# Changing a nanobody against Mini-ribonuclease 3

The nanobody covers a mostly helical surface of Mini-ribonuclease 3 from Lachnospiraceae, where a tyrosine, a proline and several aliphatic side chains lie among charged residues. All structures and binding effects described here are a computational model's plausible guesses, and none has been measured.

Target: MEESVKQAAQYSPLVLAYLGDAVYELYIRERILDRGNQPVNRMHGQTVHYVKAETQAKLARYLEPGLTGEESSVFRRGRNAHANTMAKNASMIDYRFATAFEALVGYWRLSGKEERFRDLVGAGLEALEQEERQAHERKRN

Starting binder: QLQLVESGGGLVQAGGSMRLSCAASRNIANLAVGWHRQAPGKQRELVAKILGRTTDYADSVKGRFTISRDNTKNTVYLQMNSLKVEDTAVYYCAAHLWLSDRWYWGQGTQVTVSS

Here is the predicted structure of the unmutated complex.
Amino acid sequence: MEESVKQAAQYSPLVLAYLGDAVYELYIRERILDRGNQPVNRMHGQTVHYVKAETQAKLARYLEPGLTGEESSVFRRGRNAHANTMAKNASMIDYRFATAFEALVGYWRLSGKEERFRDLVGAGLEALEQEERQAHERKRN
Amino acid sequence: QLQLVESGGGLVQAGGSMRLSCAASRNIANLAVGWHRQAPGKQRELVAKILGRTTDYADSVKGRFTISRDNTKNTVYLQMNSLKVEDTAVYYCAAHLWLSDRWYWGQGTQVTVSS
Repeated sequence: MEESVKQAAQYSPLVLAYLGDAVYELYIRERILDRGNQPVNRMHGQTVHYVKAETQAKLARYLEPGLTGEESSVFRRGRNAHANTMAKNASMIDYRFATAFEALVGYWRLSGKEERFRDLVGAGLEALEQEERQAHERKRN
Repeated sequence: QLQLVESGGGLVQAGGSMRLSCAASRNIANLAVGWHRQAPGKQRELVAKILGRTTDYADSVKGRFTISRDNTKNTVYLQMNSLKVEDTAVYYCAAHLWLSDRWYWGQGTQVTVSS
């Protein structure tokens, strides 16, 4: 257990994000299906919303203060994986945070920490969905 | 803007218990909230934090302190049991507004543990 966790953290952050991208998208697709049957075109649109870099960056910011020491290291390494291209605009900043988020997801997967993944990412998605509902209600008022 | 107000501090005998409260001016259910403390002459240190259902504690307080929240009251608590003289400090509540990436702090509440 301890040895597999150390090995997971030693993968490059881009390798972790490569895995995390797939793990997170599968989780999102399953979450959307749990809401009930819908036309697949609508499900695709919902999936895009959750997996785009802007959304992943919000989740990264939600999660960051709750990370352990090793998770924080993986997160920082993921955020800095594109260090040769310093953030020049908002979309580049989001891309770096999204990479950090995906590296964490990959790390949790390789470390066997699926409960931690579901607890933190699930809570982050609920917080995001609540904020989006509140923002939508403010526009109508 | 988020305002945090700590309360519940005071004087307590070693071995005793005390509960601190951090009342927020808005809903904090989806925010990371932490208790920090600063003893005289020392740096401020994290004591306990809560995000969603996940909690974490400094080693020096594990098993003695418990962080919890009541979302109906926009309040986070720190239950402190088996208090020691070295727990004497000003205790601060802090919350992270993750959409703006900003931390907000309360003014602090003094806890004094007498031997």

Numbering is sequential along each chain and follows no antibody scheme. Each candidate is made from and compared with the template, the best design so far.

## A32D

Q: What happens when the binder's CDR1 Ala32 becomes aspartate?

A: Affinity is expected to fall sharply. Ala32 rests against target Pro65, and the candidate has no reliable binding pose. Burying a charge beside the proline ring may be costly.

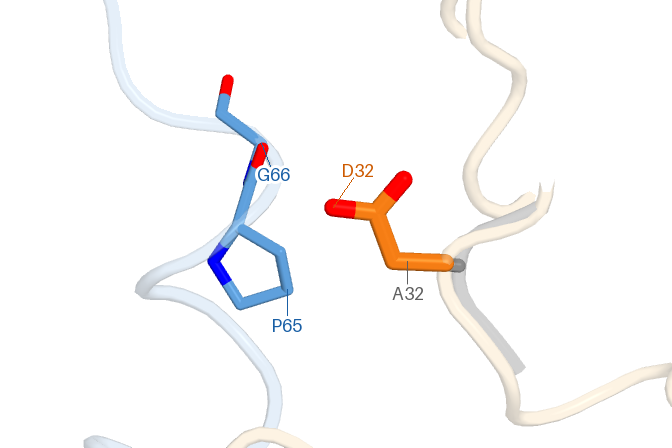
A32D overlaid on the template's pose near target Pro65 and Gly66, with the old side chain gray, the new one orange and target residues blue. Each close-up shows one of several predicted models, with close polar atoms joined by dashes; the discussion ignores those that don't recur across predictions.

## L99F

Q: How does phenylalanine fare in place of the binder's CDR3 Leu99?

A: It is expected to reduce affinity greatly. Leu99 lies against target Lys58 and Glu131, whereas the candidate cannot be placed with confidence. A rigid ring may fit poorly between these long, charged side chains.

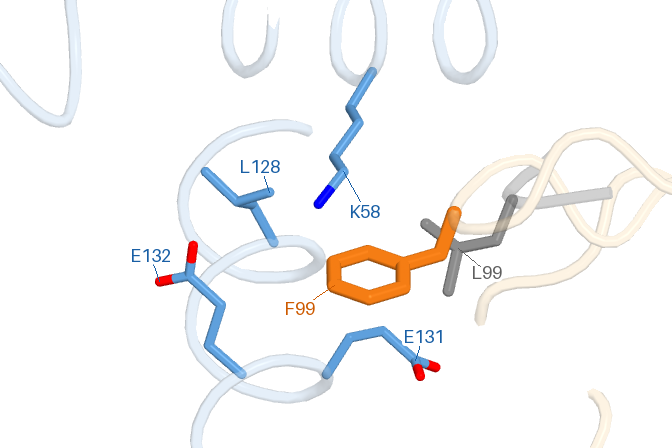
L99F with target Lys58, Leu128, Glu131 and Glu132.

## T54R

Q: What if arginine replaces the binder's CDR2 Thr54?

A: A large loss of affinity is predicted. Thr54 only grazes target Arg116 and Leu120. The new pose is uncertain, but a longer, positive side chain could be repelled by Arg116.

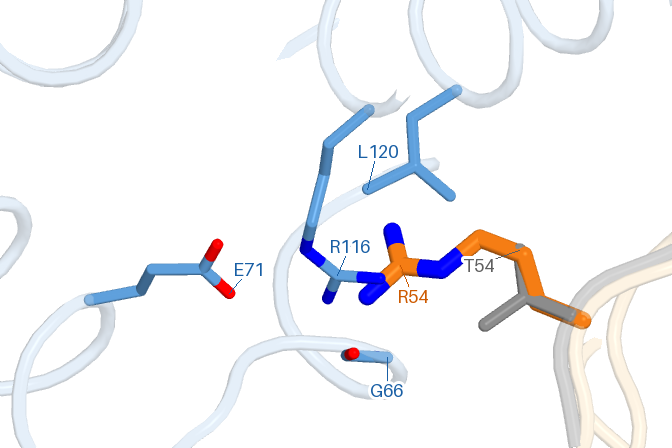
T54R overlaid on the template's pose near target Arg116 and Leu120.

## N30L/W98F

Q: What comes of pairing leucine at binder position 30 in CDR1 with phenylalanine at 98 in CDR3?

A: The pair is expected to reduce affinity markedly. Asn30 touches target Ala127 and hydrogen-bonds to Gln130, while Trp98 spans target Lys58, Tyr62, Ala127 and Leu128. No dependable pose emerges, and this candidate alone cannot separate the two changes.

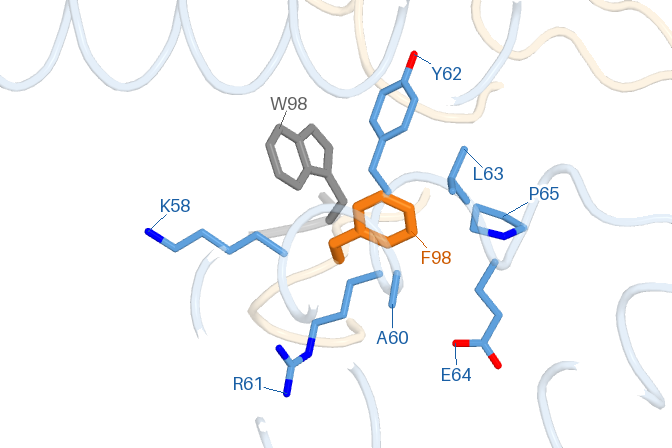
W98F overlaid on the template's pose near target Lys58 and Tyr62.

## L99N

Q: How does asparagine compare with the binder's Leu99?

A: Predicted affinity drops steeply, and no trustworthy pose replaces the contacts with target Lys58 and Glu131. Since both aromatic and small polar replacements fare badly, leucine's shape and nonpolar character may both matter.

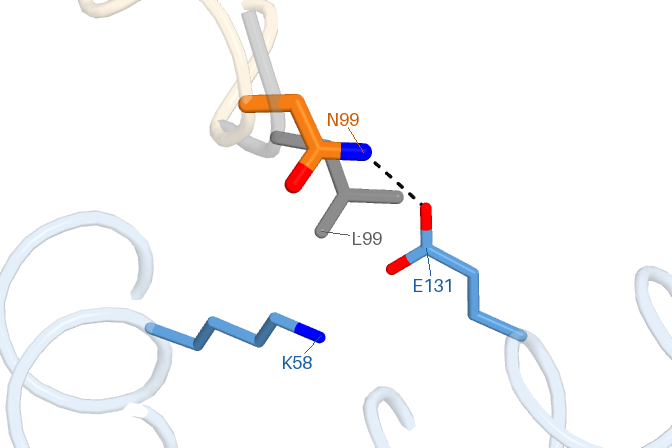
L99N with target Lys58 and Glu131.

## L51V/G52S

Q: What do valine at 51 and serine at 52 do in the binder's CDR2?

A: Together they are expected to reduce affinity severely. Leu51 nestles against target Tyr62, Leu63 and Gly66, and Gly52 just brushes Tyr62. The candidate's placement is doubtful, and either change could be responsible.

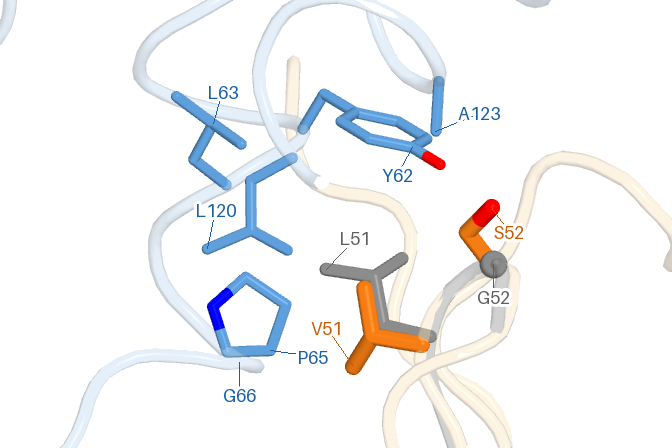
L51V/G52S overlaid on the template's pose near target Tyr62, Leu63 and Gly66.

## L51V

Q: What does valine at binder position 51 do alone?

A: It too is expected to reduce affinity greatly, so the serine is not needed for the loss. The pose is again unresolved. Shorter, beta-branched valine probably cannot reach across target Tyr62, Leu63 and Gly66 as leucine does.

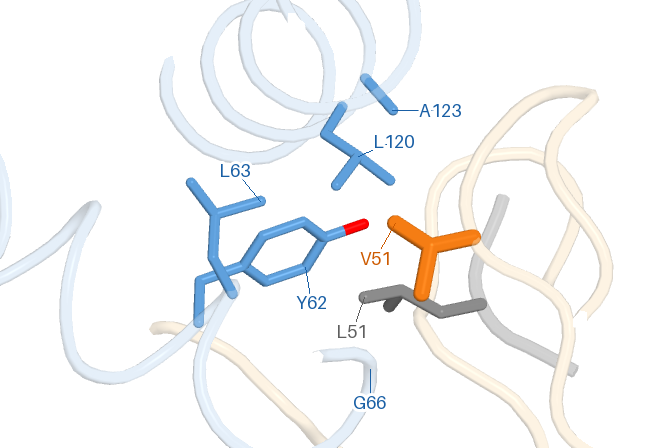
L51V with target Tyr62, Leu63 and Gly66.

## N30L

Q: What does leucine at binder position 30 do alone?

A: It is expected to enhance affinity, and this candidate replaces the starting design as the template. The hydrogen bond to target Gln130 goes, but Leu30 keeps the Ala127 contact, adds Glu126 and makes a backbone hydrogen bond to target Tyr62. Leucine seems to suit the nonpolar parts of this helix face. The result also points to W98F as the likely liability in the earlier pair.

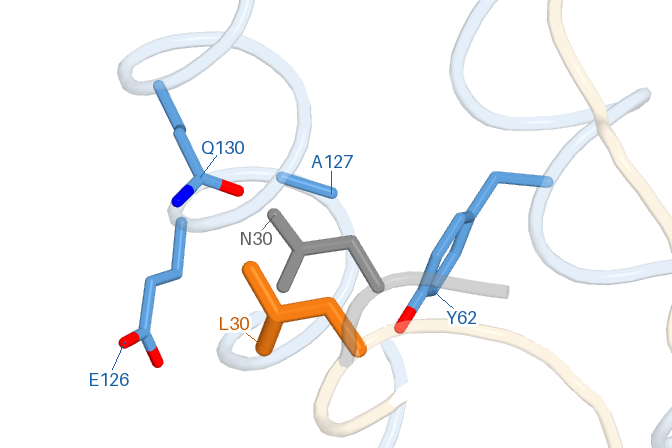
N30L with target Tyr62, Glu126, Ala127 and Gln130.

## A32L

Q: With Leu30 in place, what if the binder's Ala32 becomes leucine?

A: Much weaker binding is predicted. Alanine sits against target Pro65, and the candidate finds no convincing pose. This template may leave too little room for the larger side chain.

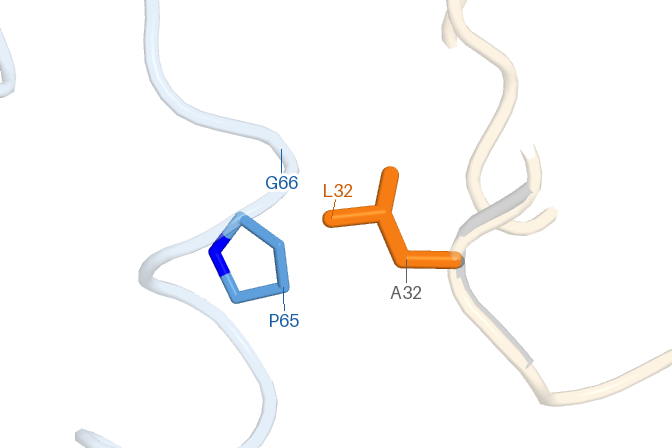
A32L overlaid on the template's pose near target Pro65 and Gly66.

## L51Y/W98Y

Q: How does the binder respond to tyrosines at both 51 and 98?

A: The changes are expected to reduce affinity heavily. In the template, Leu51 meets target Tyr62, Leu63, Gly66 and Leu120, and Trp98 covers target Lys58, Tyr62, Ala127 and Leu128. Tyrosine's shape and hydroxyl could disturb either largely nonpolar site, but the pose is unreliable and neither change is isolated.

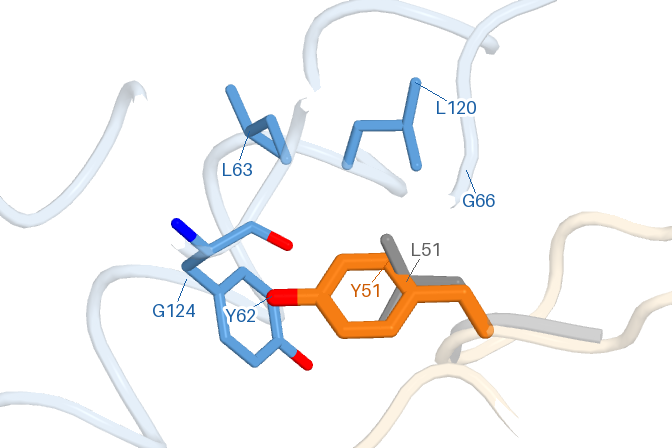
L51Y overlaid on the template's pose near target Tyr62, Leu63, Gly66 and Leu120.

## G52A

Q: What follows when the binder's CDR2 Gly52 becomes alanine?

A: Affinity is expected to rise, and the change joins the template. Gly52 skims target Ala123, and Ala52 also lightly touches Asp119. Nearby, binder Thr54 gains a hydrogen bond to target Arg116 and loses its packing against Leu120. With so little direct contact, the methyl group may act by shaping the loop.

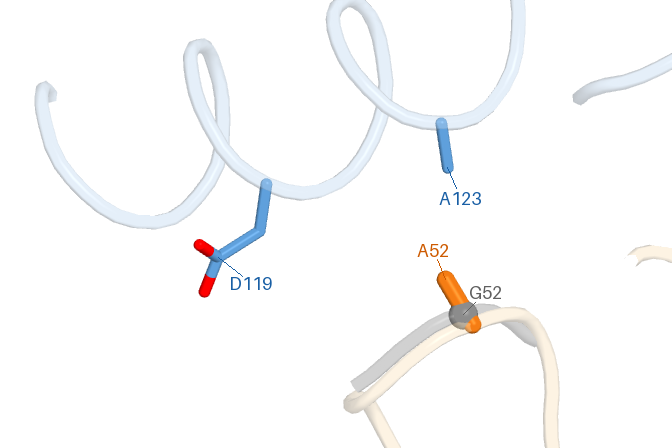
G52A with target Asp119 and Ala123.

## R53K/T54S

Q: What is the effect of lysine at 53 and serine at 54 in the binder's CDR2?

A: The pair is expected to enhance affinity, and both are carried forward. Arg53's salt bridge to target Asp119 gives way to a glancing contact from Lys53, while Ser54 keeps the hydrogen bond to target Arg116. These contacts do not explain the gain, and neither change can be credited alone.

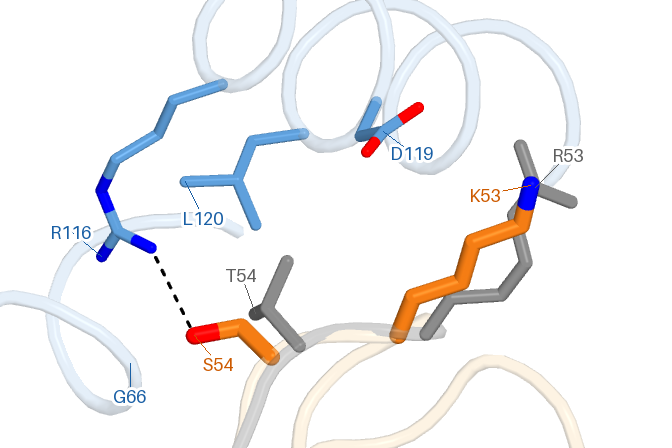
R53K/T54S with target Arg116, Asp119 and Leu120.

## L97N

Q: What if the binder's CDR3 Leu97 becomes asparagine?

A: Affinity is expected to stay about the same, and the template keeps leucine. Neither residue contacts the target consistently, which probably explains the tolerance.

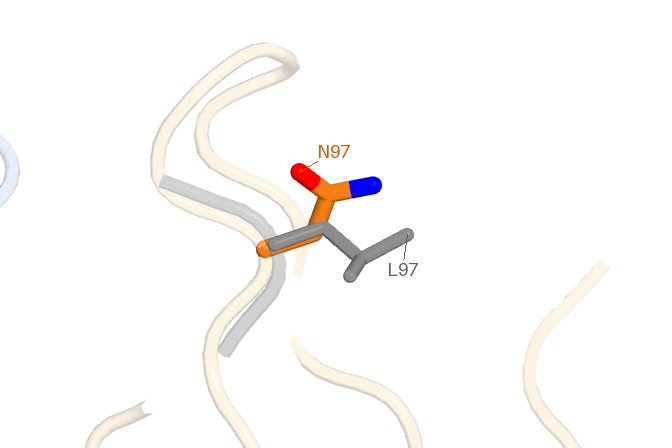
L97N, with no target residue near enough to draw.

## K49W

Q: How does tryptophan fare in place of the binder's CDR2 Lys49?

A: A large reduction in affinity is expected, with no credible pose. Lys49 hydrogen-bonds to the backbone of target Pro65 and Leu67 and leans on Gly66. A bulky indole presumably cannot reproduce the bonds made by the flexible lysine.

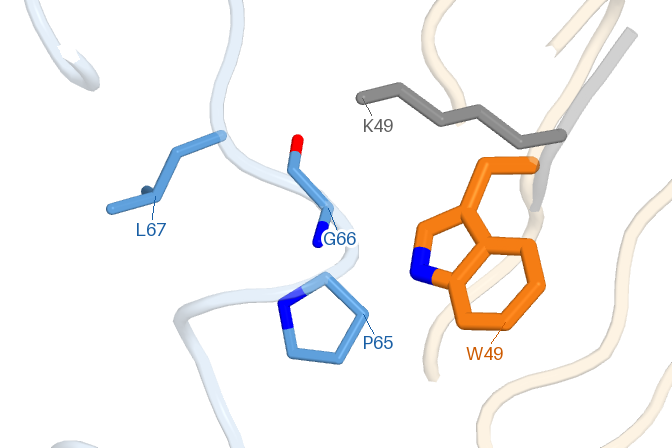
K49W with target Pro65, Gly66 and Leu67.

## A32L with Ala52, Lys53 and Ser54

Q: What does leucine at binder position 32 do in the current template?

A: Here it is expected to enhance affinity, and it is kept. Leu32 extends alanine's contact with target Pro65 to Gly66. Binder Leu30 gains target Ala123, and binder Lys53 now packs against target Asp119 and forms a backbone hydrogen bond with it. In exchange, binder Leu51 leaves target Leu63 and Gly66, and binder Ser54 loses its bond to target Arg116.

Only G52A/R53K/T54S separates this candidate from the earlier A32L, so the altered CDR2 may let the binder settle in a way that accommodates leucine.

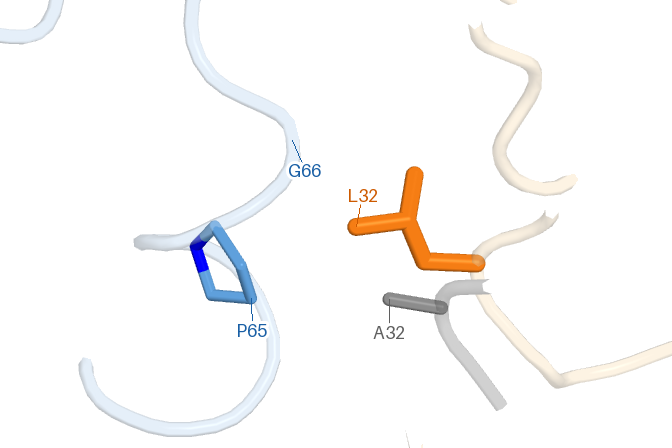
A32L with target Pro65 and Gly66.

## The final design

The best design carries N30L/A32L/G52A/R53K/T54S. Its interface is confidently modelled, and its predicted affinity is far above that of the starting binder.

Final binder: QLQLVESGGGLVQAGGSMRLSCAASRNIALLLVGWHRQAPGKQRELVAKILAKSTDYADSVKGRFTISRDNTKNTVYLQMNSLKVEDTAVYYCAAHLWLSDRWYWGQGTQVTVSS

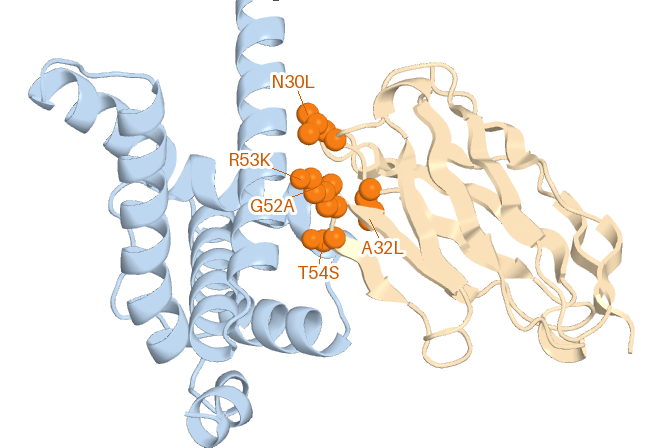
The final complex, with the target pale blue, the binder pale orange and side chains that differ from the start as orange spheres.

## What this target wants

The predictions favor a closely fitted nonpolar core. Binder Trp98 and Leu30 lie around target Tyr62 and Ala127, binder Leu51 meets target Tyr62 and Leu120, and binder Leu99 rests on target Glu131. Around target Pro65, they favor the binder's Lys49 for hydrogen bonds to the backbone, with Leu32 for packing only alongside the altered CDR2. In that loop, binder Ala52, Lys53 and Ser54 face target Asp119, and the last two hydrogen-bond to it.

The predictions argue against aspartate at binder position 32, tryptophan at 49, valine at 51, arginine at 54, and phenylalanine or asparagine at 99. Smaller aromatics at 98 also look unfavorable, although they appear only in paired changes.